Side-chain changes in a nanobody modelled against UPF0435 protein Bcell_2532

The target was UPF0435 protein Bcell_2532 from Bacillaceae.

Target sequence: MNTKEHTRENLSAMIEEIKKKLQIVNAGAMKAEHYSLDRFSDVEELYEMVMKKSNFSVSEMDAIVTELGNLRDK

Starting nanobody, numbered sequentially rather than by an antibody scheme: EVQLVESGGGLVQPGGSLRLSCAASGFNLQVYWMSWVRQAPGKGLEWIGRIWDDGETDYNPSLKSLVTISRDNSKNTLYLQMNSLRAEDTATYYCARVRRKTDEPVYWGQGTTVTVSS

In silico complex, binder last:
């Protein structure tokens, strides 16, 4: 897999793919616009963790959702 | 903010044991790869080991029999258990959050000092 350019488009795509894989339907608090390019590498770490797994335990789901909150700008 | 705070260091006799703690805040340590490293006085950094996001561990072969890395996800805390300590284990011990592709430390703690007195 190629290293992603740190663009708004790629950041937004990663956030949307995380939400899709986790089946988050009420995602008002997880809008891509709330994530800063300054945090791109951190979002990428979460993205790669999420994308490599086929299933998530309740504990893993909670950790991922909590970390999405920690990564938001503000 | 991301913060790592090591604790549990101190003076220990040769042959003794010690458990170090690394309290994480500002991130969920279960999501990331974490490592322990140490620096003996006047020496460079020495990698001790790593815990992956799935809980599996990997160790420096020269230290593998002496150390165990674990975590408590409910406390967001990483641990390093050290046994059969020797004078050469005297060092400052750091936990780090590392980049999963390179194992390069991204965030460091302040370190906790272990002194093994002969």
């Amino acid at each position: 897999m190629n290293t992603k350019e740190h663009t708004r488009e790629n950041l937004s795509a990663m956030i949307e793919e995380i939400k899709k894989k986790l089946q988050i339907v009420n995602a008002g608090a997880m809008k891509a616009e709330h994530y800063s390019l300054d945090r791109f590498s951190d979002v990428e770490e979460l993205y790669e963790m999420v994308m490599k797994k086929s299933n998530f335990s309740v504990s893993e789901m909670d950790a991922i959702v909590t970390e999405l909150g920690n990564l938001r700008d503000k | 903010e991301v913060q790592l705070v090591e604790s549990g260091g101190g003076l220990v006799q040769p042959g003794g044991s010690l458990r170090l703690s690394c309290a994480a805040s500002g991130f969920n340590l279960q999501v990331y790869w974490m490592s322990w490293v140490r620096q003996a006085p006047g020496k460079g950094l020495e990698w001790i080991g790593r815990i992956w996001d799935d809980g599996e561990t990997d160790y420096n072969p020269s230290l593998k029999s002496l150390v165990t890395i674990s975590r408590d996800n409910s406390k967001n805390t990483l641990y390093l258990q050290m046994n059969s300590l020797r004078a050469e284990d005297t060092a400052t011990y750091y936990c780090a959050r590392v980049r999963r592709k390179t194992d390069e430390p991204v965030y460091w703690g302040q370190g906790t000092t272990v002194t093994v007195s002969s």

All structures and outcomes described here were predicted by computation, and binding was never measured.

The first design carried W52E in CDR2, where Trp52 had no stable contact with the target. It was a better predicted binder than the starting nanobody and became the reference, the design on which changes were built and against which they were judged. Glu52 made no stable contact either, and binder Asp53 lost its salt bridge to target Lys53, so the contacts did not explain the gain.

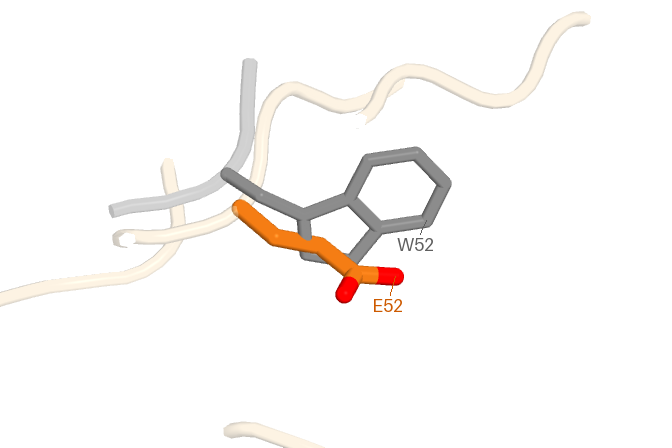
W52E, with the old side chain gray and the new one orange; target residues, blue in other close-ups, are too distant to be drawn. Here and below, any dashes link polar atoms that lie close in one sampled model; some don't hold up in repeat predictions, and the text doesn't count them.

N28D, R97G and R100Q were made together. Binder Asn28 had rested on target Ala63 and Glu67, Arg97 had formed a salt bridge with target Asp42, and Arg100 had paired with target Glu45 while lying against Glu48 and Met49. The calculation strongly disfavored the design and gave no reliable pose. Removing positive charges and adding a negative one probably suited this acidic surface poorly.

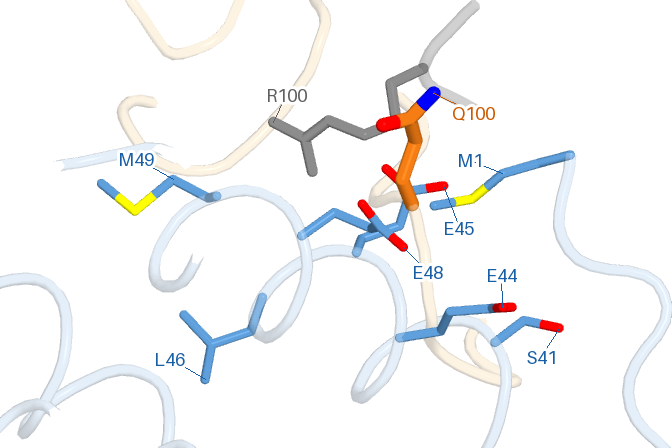
R100Q, overlaid on the reference pose, near target Glu45, Glu48 and Met49.

Q30S shortened a CDR1 side chain that had grazed target Ser59, Glu60 and Ala63. The result was a poorer predicted binder. Ser30 reached only Ala63, suggesting that even the light contacts of the longer glutamine contributed.

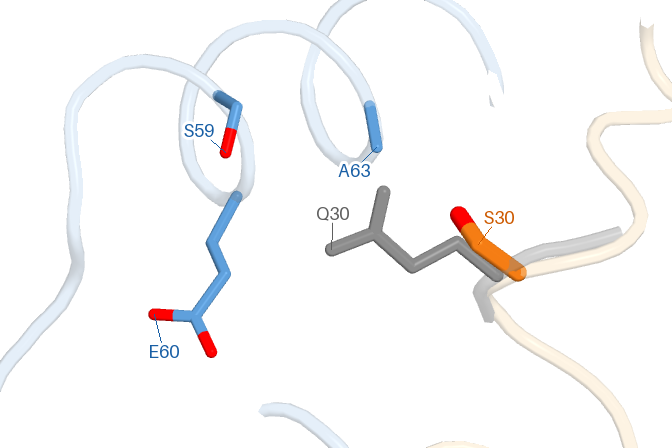
Q30S beside target Ser59, Glu60 and Ala63.

N28D was next combined with R97Y and R99Y, replacing the asparagine on target Ala63 and Glu67 and the arginines paired with target Asp42 and Glu45. This was a much poorer predicted binder, which could not be placed with confidence. Lost charge complementarity was again a likely cause, since tyrosine cannot form a comparable salt bridge.

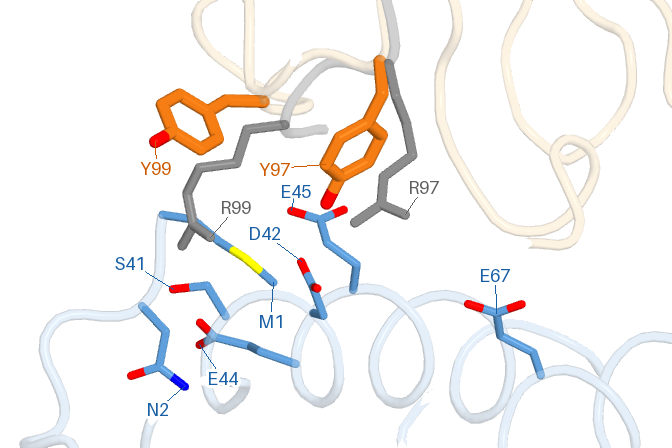
R97Y and R99Y, overlaid on the reference pose, near target Asp42 and Glu45.

Another design combined V31K, Y32R and D53Q. Binder Val31 had packed against target Leu46 and Glu67, Tyr32 had lain against target Glu45 and hydrogen-bonded to Glu67, and Asp53 had met target Met49 and Lys52. It was strongly disfavored, with no dependable pose. Added positive charge was evidently not enough, perhaps because long, charged side chains fitted badly where valine and tyrosine had packed.

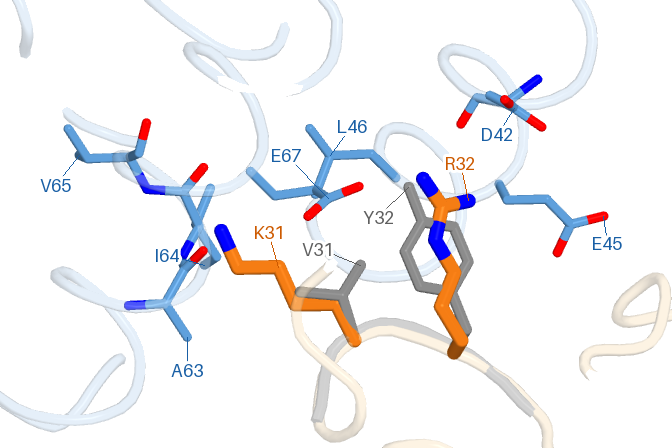
V31K and Y32R, overlaid on the reference pose, near target Glu45, Leu46 and Glu67.

Y32F removed only the hydroxyl from the tyrosine that hydrogen-bonded to target Glu67. The calculation disfavored it. Phe32 kept the packing on target Glu45 and Glu67 but lost the bond, and new links from binder Gln30 to target Ser59 and binder Asp53 to target Lys53 did not compensate. The hydroxyl, a good donor to a carboxylate, therefore appeared to matter.

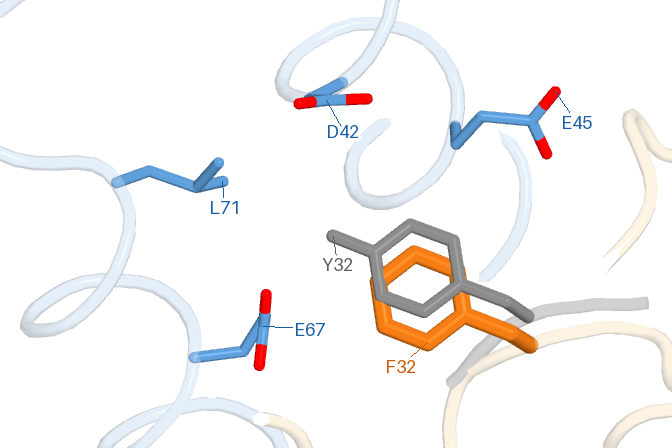
Y32F beside target Glu45 and Glu67.

G26H and F27N, at positions that had brushed target Asn70, were joined by D53F, at the aspartate lying on target Met49 and paired with Lys52. The design was a far poorer predicted binder. No reliable pose emerged to show whether an altered CDR1 shape, the missing salt bridge or the bulky new ring was responsible.

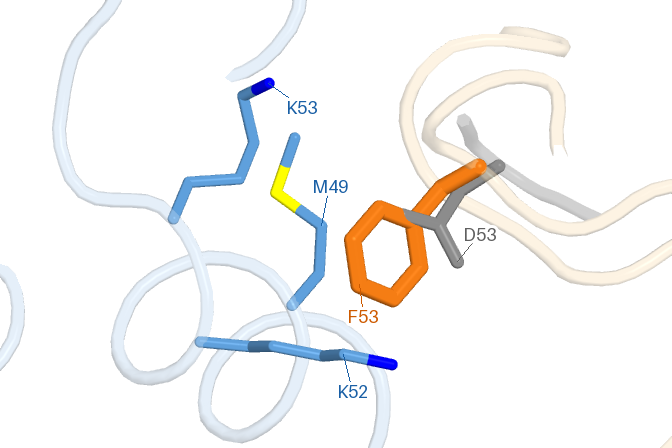
D53F with target Met49, Lys52 and Lys53.

Q30L, Y32K and R100E replaced the glutamine near target Ala63, the tyrosine bonded to target Glu67 and the arginine paired with target Glu45. The combination was heavily disfavored, and its placement was uncertain. Glu100 would plausibly have been repelled by target Glu45 and Glu48, compounding the loss of the tyrosine.

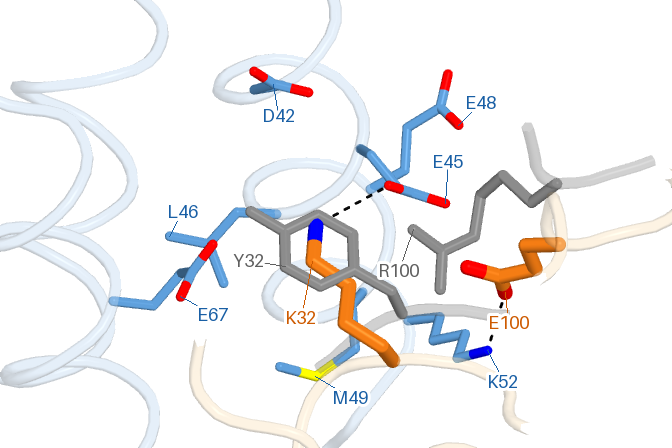
R100E and Y32K with target Glu45, Glu48 and Glu67.

Q30R was tried with V98I and T102R. Gln30 had lightly touched the target, whereas the two CDR3 residues had no persistent contact. A poorer predicted binder resulted. Arg30 packed against target Glu60 and Ala63, while Ile98 and Arg102 grazed target Glu45 and Asn2, respectively. Binder Asp53 switched from target Lys52 to Lys53, and Arg100 lost its packing on target Glu45, shifts that may have outweighed the added contacts.

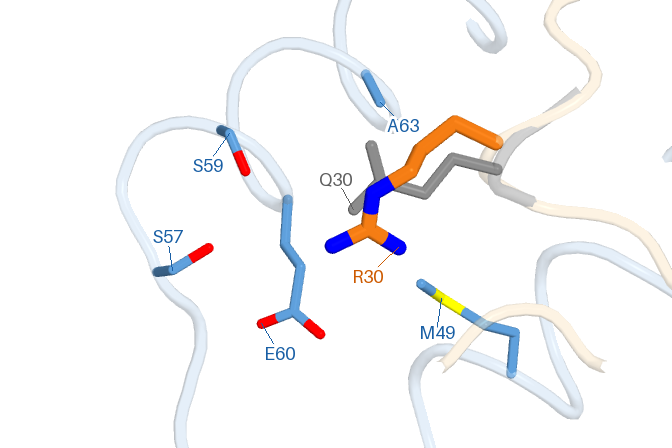
Q30R beside target Ser59, Glu60 and Ala63.

N28V, K101R and P105M followed. Of the old residues, only Asn28 had steadily engaged the target, resting on Ala63 and Glu67 and bonding to Glu67 through its backbone. The design was strongly favored by the calculation and became the reference. Val28 kept those contacts and added target Thr66, Arg101 grazed target Glu48, and Met105 made no stable contact; binder Arg100 lost its packing on target Glu45. A compact, nonpolar valine plausibly suited the methyl groups of target Ala63 and Thr66, although this change was not tested alone.

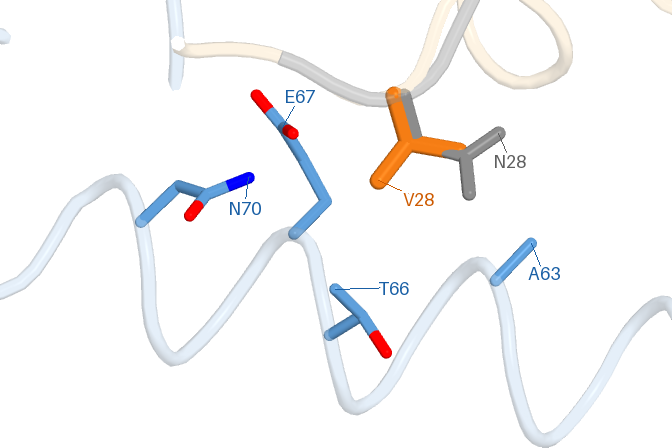
N28V with target Ala63, Thr66, Glu67 and Asn70.

V28R, Q30F and R100N replaced that valine, the glutamine on target Ala63 and the arginine spanning target Glu45, Glu48 and Met49. This was a poorer predicted binder than the new reference. Arg28 preserved the valine's contacts and Phe30 lay on target Glu60, but Asn100 lost the salt bridge and the reach to Glu48 and Met49, a likely cost. Binder Arg99 gained contacts with target Asp42 and Glu45, while binder Tyr107 lost a hydrogen bond to Asp42.

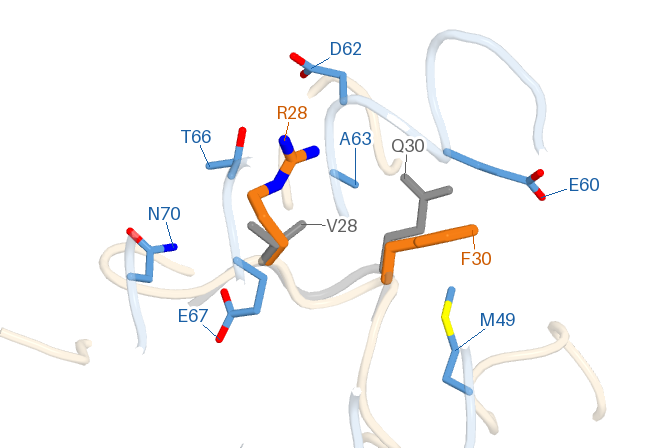
V28R and Q30F with target Glu60, Ala63, Thr66 and Glu67.

V98T altered a CDR3 residue with no lasting target contact. The calculation was essentially indifferent, and the reference was kept. Thr98, similar in shape to valine, likewise stayed out of the interface.

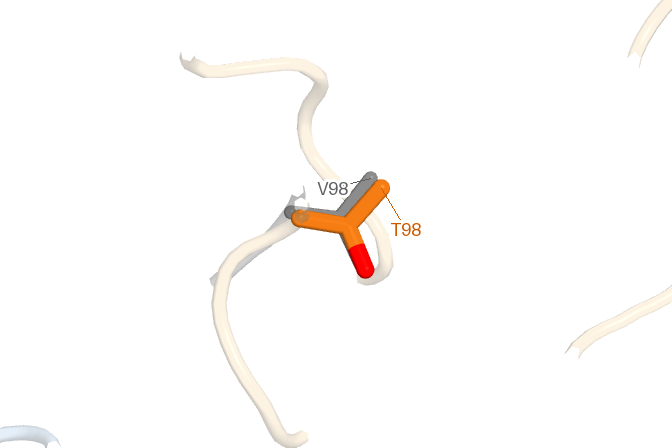
V98T, with no target residue near enough to be drawn.

V28N, V31L and D53I changed the valines that together covered target Leu46, Ala63, Thr66 and Glu67, and the aspartate on target Met49. The design was strongly disfavored. Asn28 kept only the backbone bond to Glu67, Leu31 exchanged target Leu46 for Met49 and Ile64, and Ile53 stayed on Met49. Binder Arg100 lost its bond to the target Glu45 backbone and its packing on Glu48. Reduced packing at position 28 and extra bulk at 31 may both have contributed.

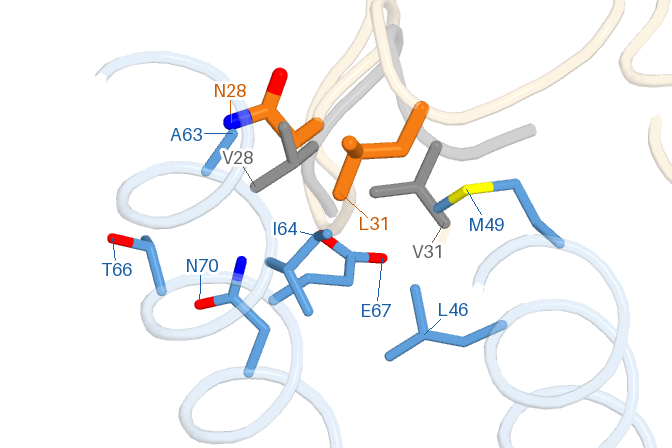
V31L and V28N with target Leu46, Met49, Ala63, Ile64 and Glu67.

R101K restored lysine where arginine had skimmed target Glu48. Predicted binding was about the same, and the reference retained Arg101. Lys101 had no steady contact, which suggested that the earlier gain owed more to N28V or P105M than to K101R.

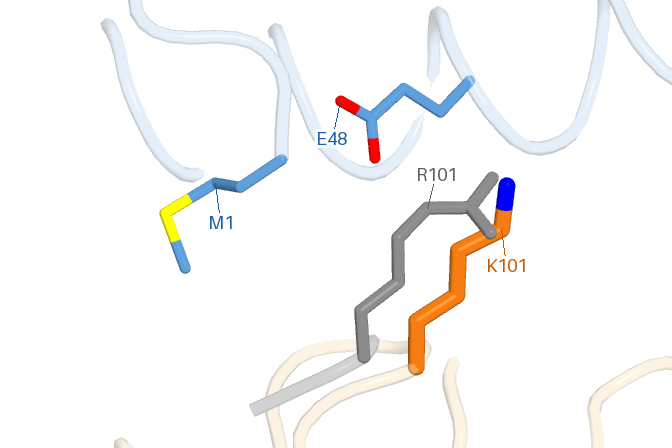
R101K with target Met1 and Glu48.

G26E, V28Y and V31Y replaced the glycine near target Asn70 and both valines on target Ala63 and Glu67. This proved a much poorer predicted binder, without a trustworthy pose. The rings may have been too large for the valine sites, and Glu26 added negative charge near an acidic surface.

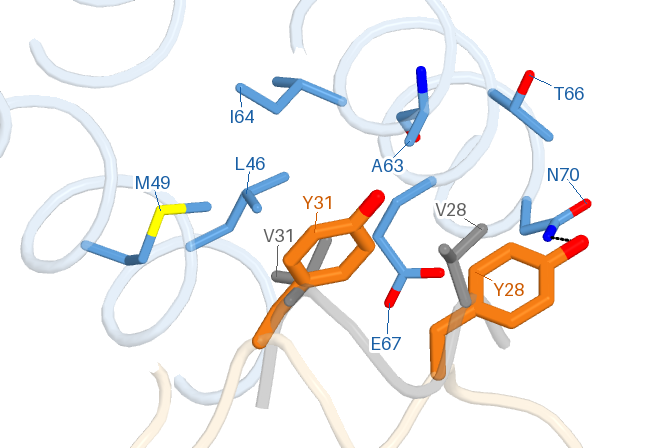
V28Y and V31Y, overlaid on the reference pose, near target Leu46, Ala63, Thr66 and Glu67.

F27R changed a residue in only marginal contact with target Glu67 and Asn70. It was disfavored by the calculation. Arg27 formed a salt bridge with target Asp62, bonded to Ser59 and packed on Ala63 and Thr66, and binder Arg97 and Arg99 also gained salt bridges. However, binder Val28 lost that same packing and its backbone bond to target Glu67, so the new contacts apparently displaced more useful ones.

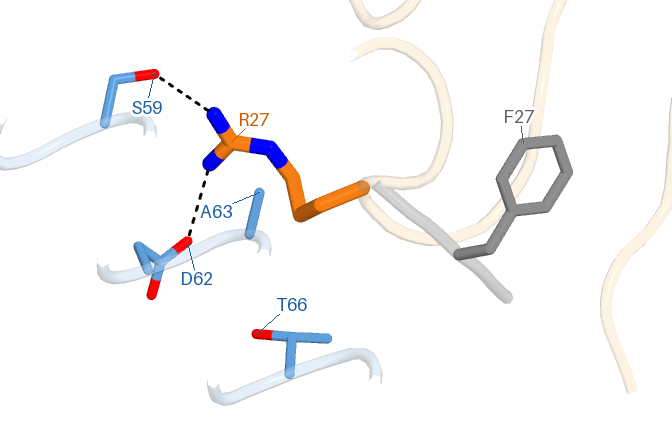
F27R, with the old binder overlaid on the new pose, near target Ser59, Asp62, Ala63 and Thr66.

G26T, D53E and R100N altered the residues facing target Asn70, Met49 and Glu45, respectively. The design was a far poorer predicted binder. Thr26 and Glu53 kept their predecessors' contacts, but Asn100 only skimmed target Glu45, Met49 and Lys52. Losing the arginine's hydrogen bonds and salt bridge probably outweighed new contacts from binder Val31 to target Ile64 and binder Arg99 to target Glu48.

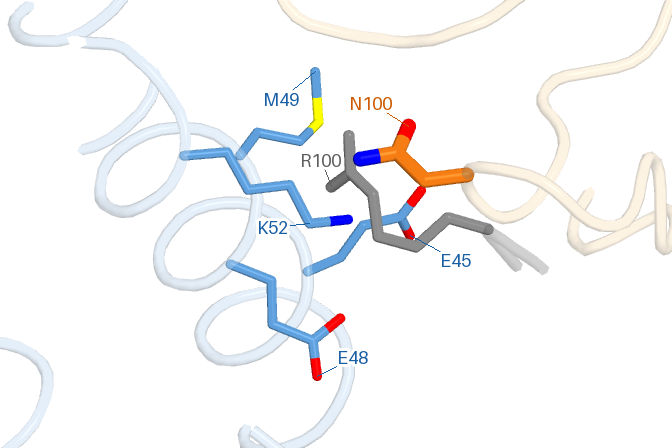
R100N with target Glu45, Glu48, Met49 and Lys52.

F27Q, V31Y and Y107N replaced the peripheral phenylalanine, the valine on target Leu46, Ala63 and Glu67, and the tyrosine bonded to target Asp42. The calculation strongly disfavored them and settled on no clear pose. Crowding at position 31 was a plausible cause, since every design with a larger residue there fared much worse, though always alongside other changes.

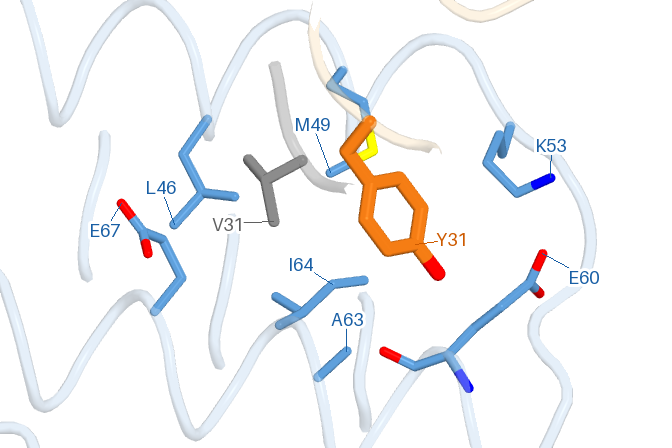
V31Y with target Leu46, Met49, Ala63, Ile64 and Glu67.

Y32F, D53T and R99L changed the tyrosine bonded to target Glu67, the aspartate on target Met49 and an arginine grazing target Ser41 and Glu45. The outcome was a poorer predicted binder. Thr53 stayed on Met49, Leu99 packed on Glu45, and binder Arg100 moved a hydrogen bond from the backbone of target Glu45 to that of Glu48. Phe32 again lacked the bond to Glu67, which may have sufficed to explain the decline.

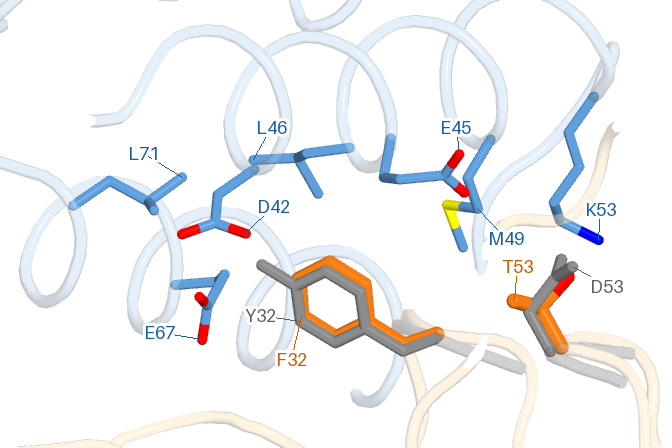
Y32F and D53T with target Glu45, Met49 and Glu67.

The best design carried W52E, N28V, K101R and P105M. It was a far better predicted binder than the starting nanobody, and its interface was modelled with moderate confidence.

Final sequence: EVQLVESGGGLVQPGGSLRLSCAASGFVLQVYWMSWVRQAPGKGLEWIGRIEDDGETDYNPSLKSLVTISRDNSKNTLYLQMNSLRAEDTATYYCARVRRRTDEMVYWGQGTTVTVSS

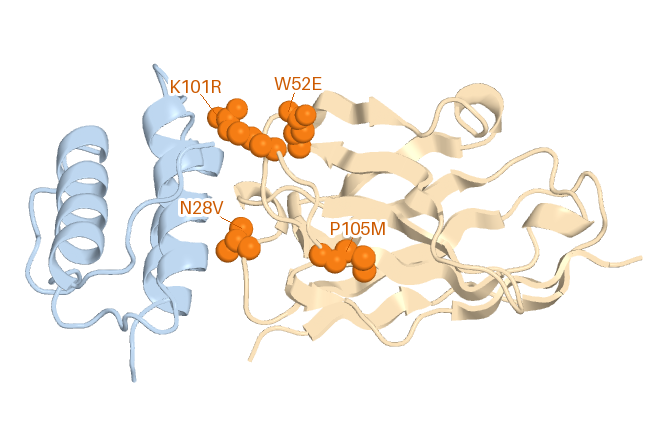
The final complex, with the target pale blue, the binder pale orange and side chains that differ from the start as orange spheres.

Overall, the predictions favored compact nonpolar residues at binder positions 28 and 31, over target Leu46, Ala63, Thr66 and Glu67, with the backbone of residue 28 bonded to Glu67. The target's acidic groups were best met by hydroxyl donors and positive charges: binder Tyr32 at target Glu67, binder Arg97 and Tyr107 at target Asp42, and binder Arg100 at target Glu45, with enough length to reach Glu48 and Met49. Binder Gln30 and Asp53 added packing on target Ala63 and Met49, and binder Glu52 was preferred to tryptophan for no evident reason. Single changes argued against removing the Tyr32 hydroxyl, shortening Gln30 to serine or placing arginine at position 27. Combined changes argued, less directly, against enlarging residue 31, making residue 28 acidic or giving up the arginines at positions 97 and 100.